Binder design against a DUF427 domain-containing protein

The target is a DUF427 domain-containing protein from leotiomyceta.

Target sequence: MPHVTATFNGKVIAEAEKWEYVEGNIYFPPDSVDQSVLSKSRLTTSCPWKGMASYYNINVDGKEAQDAAWYYPEPLTDKAAPIKDHVAFCR

Starting binder: MIKAKSLKEYENAIDFVFELEEGIYLQIVLHKDEDGKIDRAEIAVYPEGEDAVSITIHYDDEDDAEAFANAVRKLFAAFQ

The predicted pose of the binder on its target:
């Protein structure tokens, strides 16, 4: 039963038994992520095959990590479709 | 370019810190179960003094966990 978790400031903010692994990052399904700790960031970046990434800031108990999570709402290619709306974490 | 910074062994965990470049660290914590076997690997990359998201892989295969642990030990030794 392998699974992955993400933790920030002592709190588990994502936990999944099924996930995607792309270019060294674990991508969590959107329903496995604690949305209450995320706030939208203005930052976006572009990948030639994944498309445009949108970013979140993370805030847990007064500690903040800026632009520490990202996702692809509209994957550019069929190869990227599996990570649609999946959330990856920086660092 | 990577430097081994510290290795601390506790009853329930083994804590490795590498410096990837000045002021940027990679920390790998190998956690042990009740039988003393490695069953999780927690990984974070962070600038000095900053909080970071850590990712934990929860192994269900002892051989996979031990292989990762051995690789981390070899990596640490290589950069001392």
């Amino acid at each position: 039963m392998p699974h992955v978790t993400a933790t920030f400031n002592g709190k588990v903010i994502a936990e999944a038994e099924k996930w995607e692994y792309v270019e060294g990052n674990i991508y969590f399904p959107p329903d496995s992520v604690d949305q209450s700790v995320l706030s939208k960031s203005r930052l976006t970046t572009s990948c030639p095959w994944k498309g445009m990434a949108s970013y979140y800031n993370i805030n847990v108990d007064g500690k903040e990590a800026q632009d520490a999570a990202w996702y692809y709402p509209e994957p550019l290619t069929d190869k990227a479709a599996p990570i649609k709306d999946h959330v990856a974490f920086c660092r | 370019m990577i430097k081994a910074k510290s290795l601390k062994e506790y009853e329930n965990a083994i804590d490795f810190v590498f410096e990837l470049e000045e002021g940027i660290y990679l920390q790998i914590v190998l956690h042990k179960d009740e039988d003393g076997k490695i069953d999780r690997a927690e990984i974070a990359v962070y600038p000095e003094g900053e909080d970071a998201v850590s990712i934990t892989i929860h192994y269900d295969d002892e051989d996979d966990a031990e292989a990762f642990a051995n690789a981390v030990r070899k990596l640490f030794a290589a950069f001392q």

All structures and binding effects described here are computed predictions, and none has been measured.

The first trial is V53A. The binder's Val53, in its fifth strand, packs against the target's Phe8 and Phe89. Following the swap, predicted binding is greatly reduced, and the starting binder remains the working design. The variant has no reliable placement on the target, probably because a lone methyl group cannot fill the space against those aromatic rings.

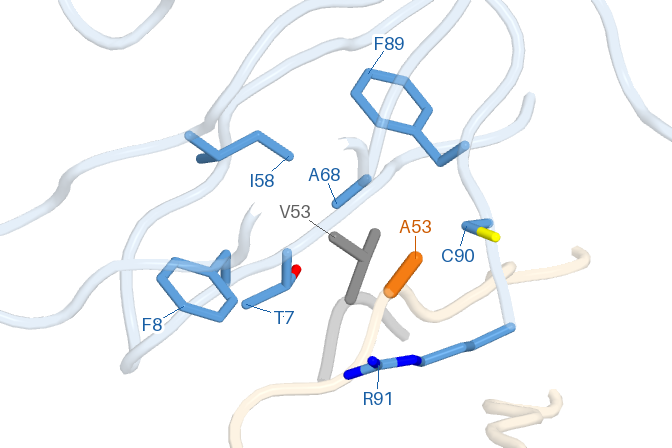
V53A laid onto the earlier design's pose, with the old side chain gray, the new one orange and target residues, including Phe8 and Phe89, blue. Throughout, dashed lines are the polar contacts of just the one model drawn; only those that persist from model to model count as bonds in the text.

Next, I24Y changes Ile24, which lies in the binder's third strand and has no lasting contact with the target. Carrying this swap, the binder is expected to attach more firmly, and it becomes the working design. Tyr24 also stays clear of the target, while the binder's Val45 stops packing against target Arg91. The contacts do not explain the gain.

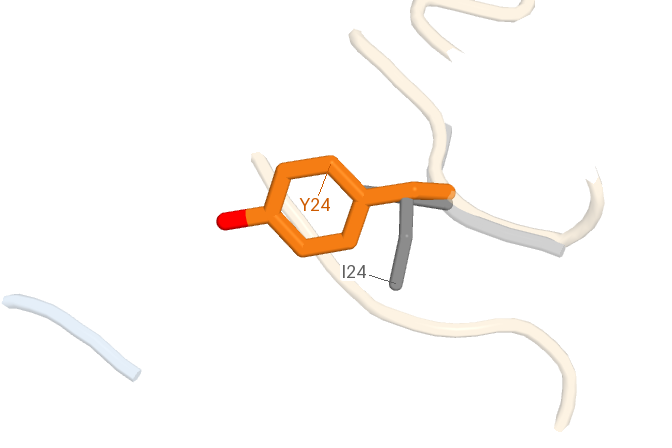
I24Y, with no target residue close enough to draw.

F76Y adds a hydroxyl to Phe76, a residue of the binder's first helix that stays off the target. The variant is predicted to be about on par with the working design and is not kept. Tyr76 is equally uninvolved, and the binder seems to accommodate either ring.

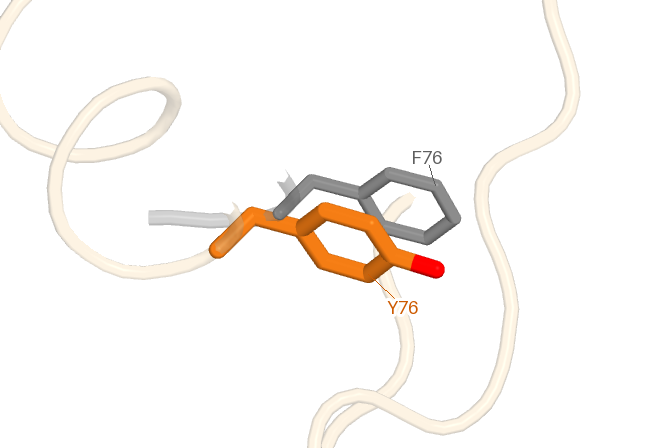
F76Y, with no target residue within drawing range.

Q27K returns to the binder's third strand, where Gln27 makes no sustained target contact. Following this swap, computed binding is enhanced, so the working design now carries both I24Y and Q27K. Lys27 does not engage the target either. Its positive charge might suit this acidic binder, but the contacts offer no explanation.

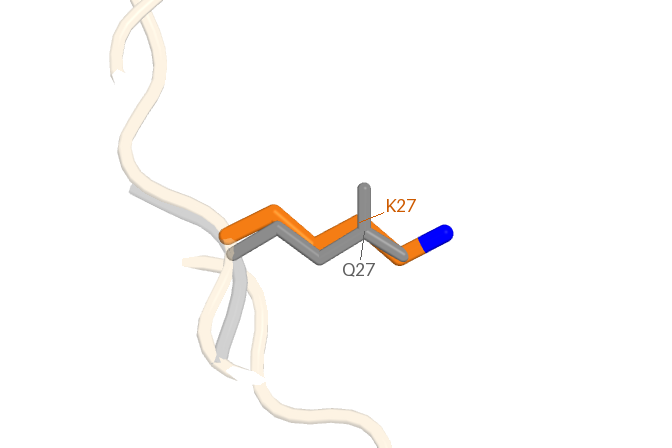
Q27K, with no target residue near enough to show.

A52D puts a carboxylate in the binder's fifth strand, where Ala52 only grazes target Thr7 and Phe8. With it, the binder is predicted to attach far less firmly, and the swap is dropped. Asp52 brushes the same residues as well as Arg91, and the binder's Ile55 loses the packing it has with target Phe89. Another negative charge beside the binder's Glu50 and Asp51 may unsettle the strand, especially as aspartate is a poor strand former.

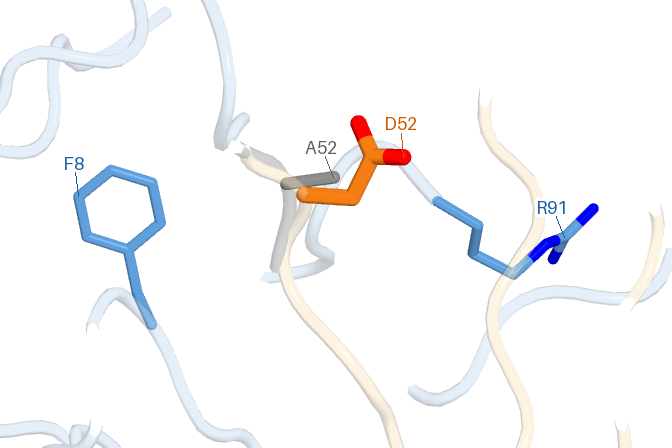
A52D beside target Phe8 and Arg91.

T56Y changes the binder's Thr56, whose backbone hydrogen-bonds to that of target Thr5, pairing strand with strand. The variant is modelled as a looser binder than the working design, which keeps Thr56. Tyr56 preserves the pairing and adds packing against target Thr7, so an extra contact is no guarantee of a gain. A compact, beta-branched threonine may fit the paired strands better than a large ring.

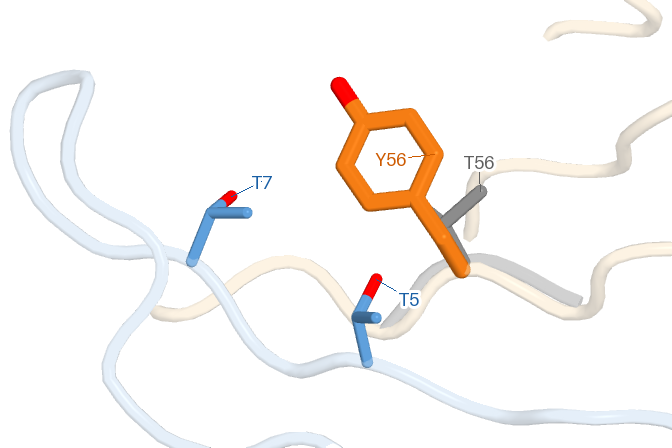
T56Y with target Thr5 and Thr7.

M1G strips the side chain from the binder's Met1, a terminal loop residue with no regular target contact. Following the swap, predicted binding is essentially unaltered, and the working design stands. Gly1 also stays off the target, suggesting that this side chain contributes little.

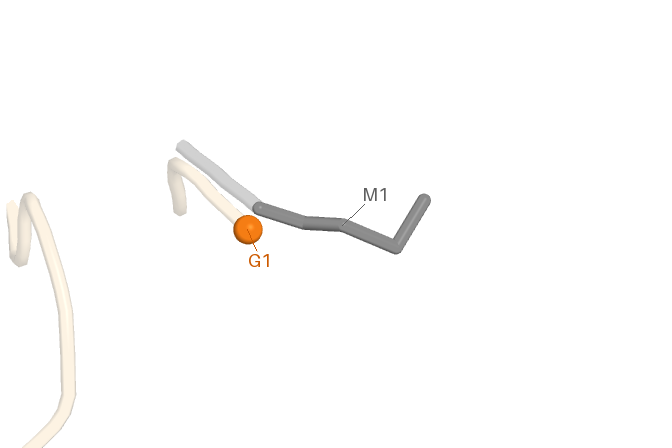
M1G, with no target residue close enough to draw.

D60A changes a loop residue just past the binder's fifth strand. In the starting complex, Asp60 hydrogen-bonds to the backbone of target Met1 and packs against Met1 and Pro2, but in the working design it only skims Pro2. Carrying alanine, the binder is expected to attach about as firmly, and the swap is not adopted. Ala60 loses even that light touch, which appears dispensable.

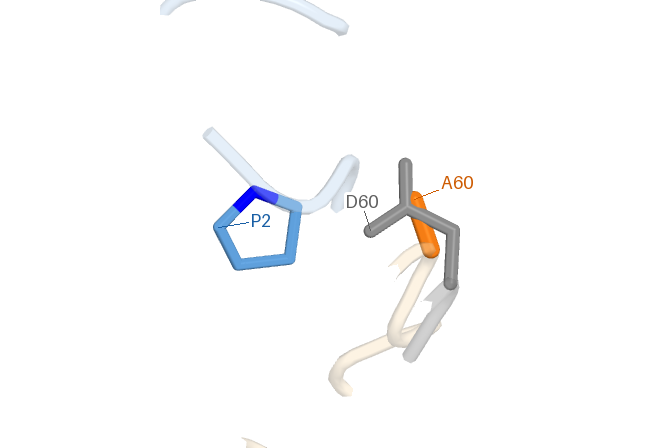
D60A near target Pro2.

S54D alters the binder's Ser54, which pairs with target Thr7 through backbone hydrogen bonding. The prediction is for a far looser binder, and the working design is unchanged. No dependable bound arrangement emerges. Aspartate's charge and low preference for strands may disrupt the backbone geometry that pairing requires.

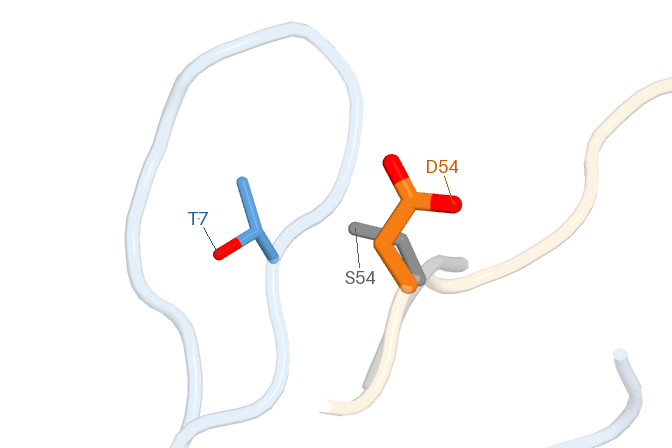
S54D next to target Thr7.

Y59E replaces the binder's Tyr59, a loop residue in slight contact with target Pro2. Following this swap, computed binding is sharply reduced, so Tyr59 stays. Glu59 still grazes Pro2, but the binder's Ile57 no longer packs against that proline. The ring may support this end of the strand in a way that a flexible, charged side chain cannot.

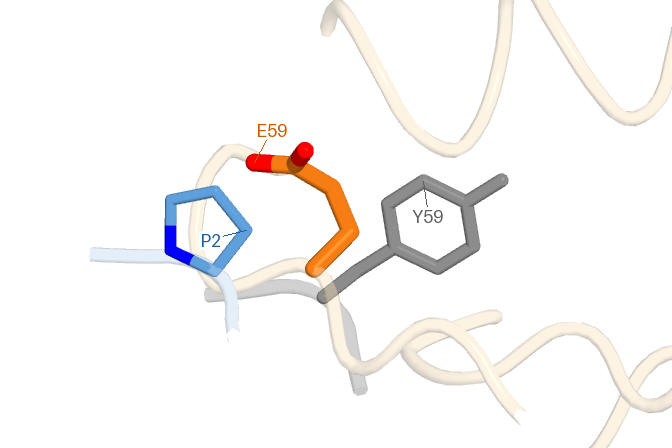
Y59E near target Pro2.

I57V shortens Ile57, the residue in the binder's fifth strand that rests against target Pro2. With valine there, the binder is predicted to attach with roughly equal firmness, and the working design keeps isoleucine. Val57 still packs against Pro2, so either beta-branched hydrophobic side chain seems sufficient.

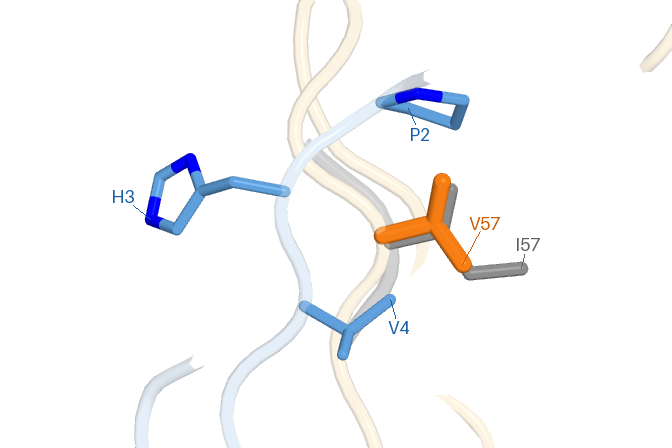
I57V with target Pro2, His3 and Val4.

V53S places a small polar side chain where the binder's Val53 meets target Phe8 and Phe89. The variant is expected to bind much more loosely than the working design and is set aside. As with alanine, its position on the target is uncertain. Serine likewise lacks bulk, and its hydroxyl is probably ill suited to an aromatic patch.

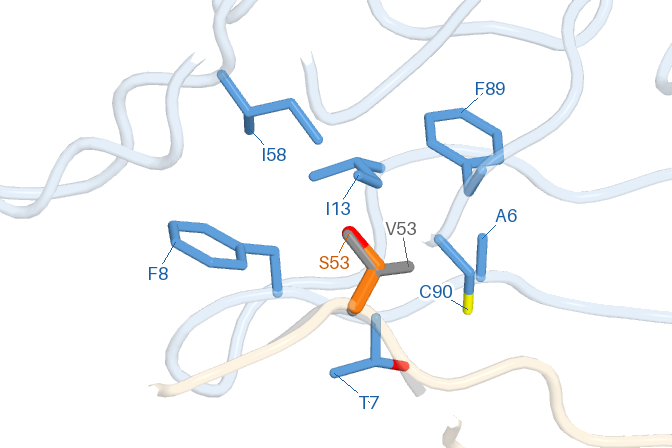
V53S among target residues including Phe8 and Phe89.

A52S adds a hydroxyl to the binder's Ala52, which lightly touches target Thr7 and Phe8. Following the swap, predicted binding is about the same, and it is not carried forward. Ser52 keeps those light contacts, while the binder's Ile55 again parts from target Phe89. That loss alone therefore seems unable to explain the A52D result, which more likely reflects aspartate's charge or shape.

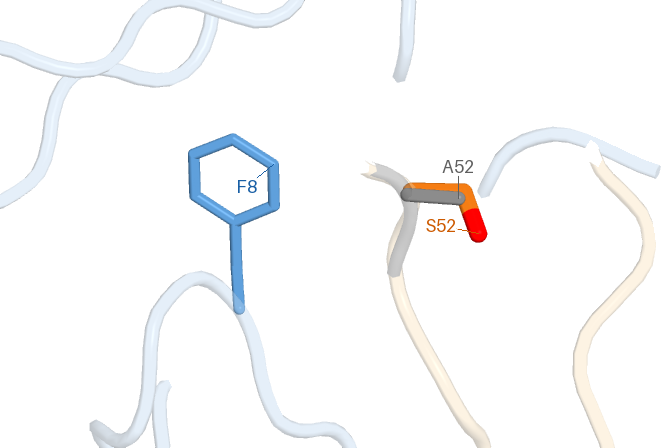
A52S beside target Phe8.

S54F brings an aromatic ring to the binder's Ser54, the backbone partner of target Thr7. Carrying it, the binder is modelled to attach less firmly, so the working design keeps serine. Phe54 maintains the backbone hydrogen bonding but gains no packing on the target. Its bulk may be awkward here, with nothing to compensate.

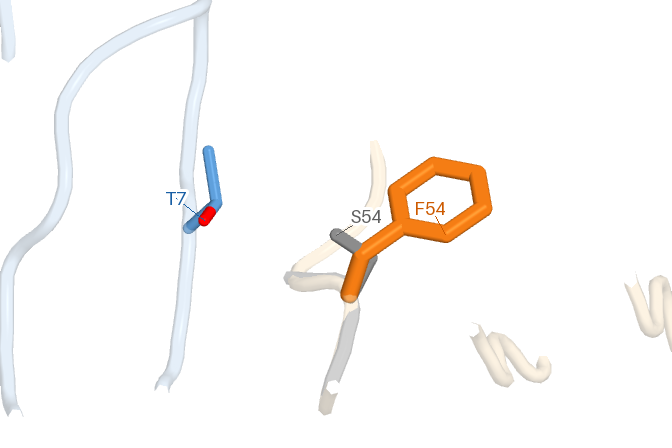
S54F next to target Thr7.

S54G instead removes the side chain of the binder's Ser54, opposite target Thr7. This variant is predicted to be looser than the working design and is dropped. Backbone pairing with Thr7 persists, though glycine's flexibility may make the strand harder to hold in shape. Taken with aspartate and phenylalanine, this suggests that the position prefers a small, neutral side chain.

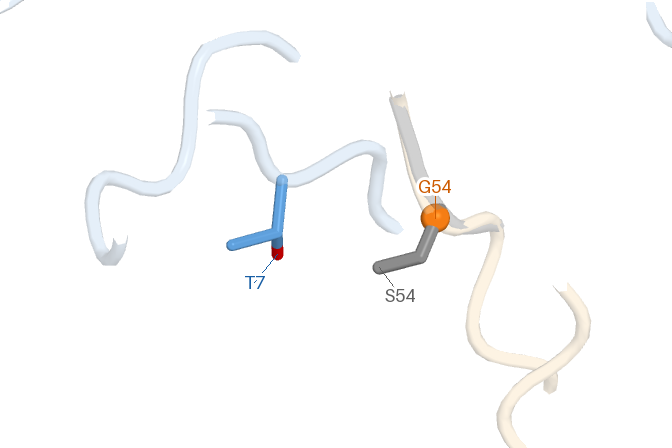
S54G next to target Thr7.

V53M offers a longer hydrophobic side chain where the binder's Val53 packs against target Phe8 and Phe89. Following this swap, computed binding is reduced, and Val53 stays. Met53 still meets both rings, but the binder's Asp51 loses its packing with Phe8, and Ile55 with Phe89. Hydrophobic bulk apparently keeps the binder docked, as alanine and serine do not, but methionine's length may push its neighbours away.

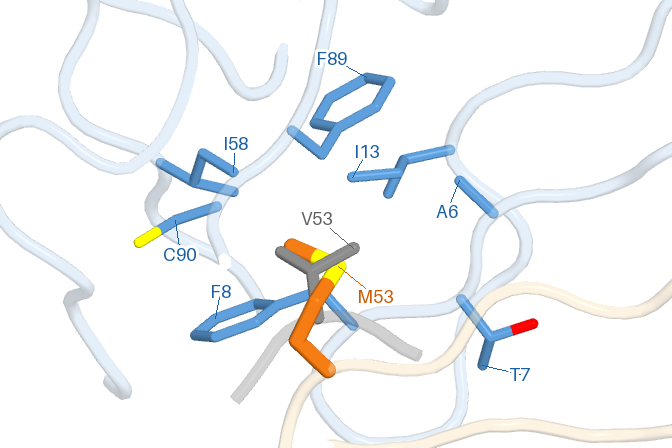
V53M among target residues including Phe8 and Phe89.

The best design overall is the starting binder with I24Y and Q27K. It is predicted to bind better than the start, and its interface is modelled with confidence.

Final binder: MIKAKSLKEYENAIDFVFELEEGYYLKIVLHKDEDGKIDRAEIAVYPEGEDAVSITIHYDDEDDAEAFANAVRKLFAAFQ

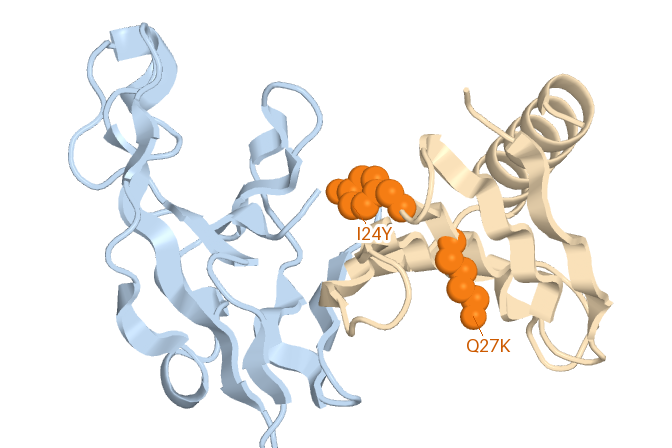
The final complex, with the target pale blue, the binder pale orange and the side chains changed by I24Y and Q27K as orange spheres.

The predictions favor a binder that pairs a strand with the target's His3 to Thr7 stretch. Binder Ser54, Thr56 and His58 make backbone hydrogen bonds to target Thr7, Thr5 and His3, respectively. Serine at 54 and threonine at 56 outperform their tested replacements. His58 also packs along target His3, Val4 and Thr5 and hydrogen-bonds to Thr5.

Alternating with these, the strand presents beta-branched hydrophobic side chains. Binder Val53 against target Phe8 and Phe89 is especially sensitive to size, Ile55 covers Ala6, Phe28 and Phe89, and either isoleucine or valine at 57 serves against Pro2. Nearby, the binder's Asp51 packs against target Phe8 and forms a salt bridge with Lys63, and Val45 is back against Arg91 in the final model. Binder positions 45, 51, 55 and 58 are untested, so their preferences are inferred from contacts alone.

Within the binder, the predictions favor keeping position 52 small and neutral, retaining Tyr59, and including Tyr24 and Lys27, although neither of the last two has a lasting target contact. They weigh most heavily against shrinking Val53 or introducing acidic side chains at 52, 54 or 59, and also against methionine at 53, glycine at 54 and aromatic rings at 54 or 56.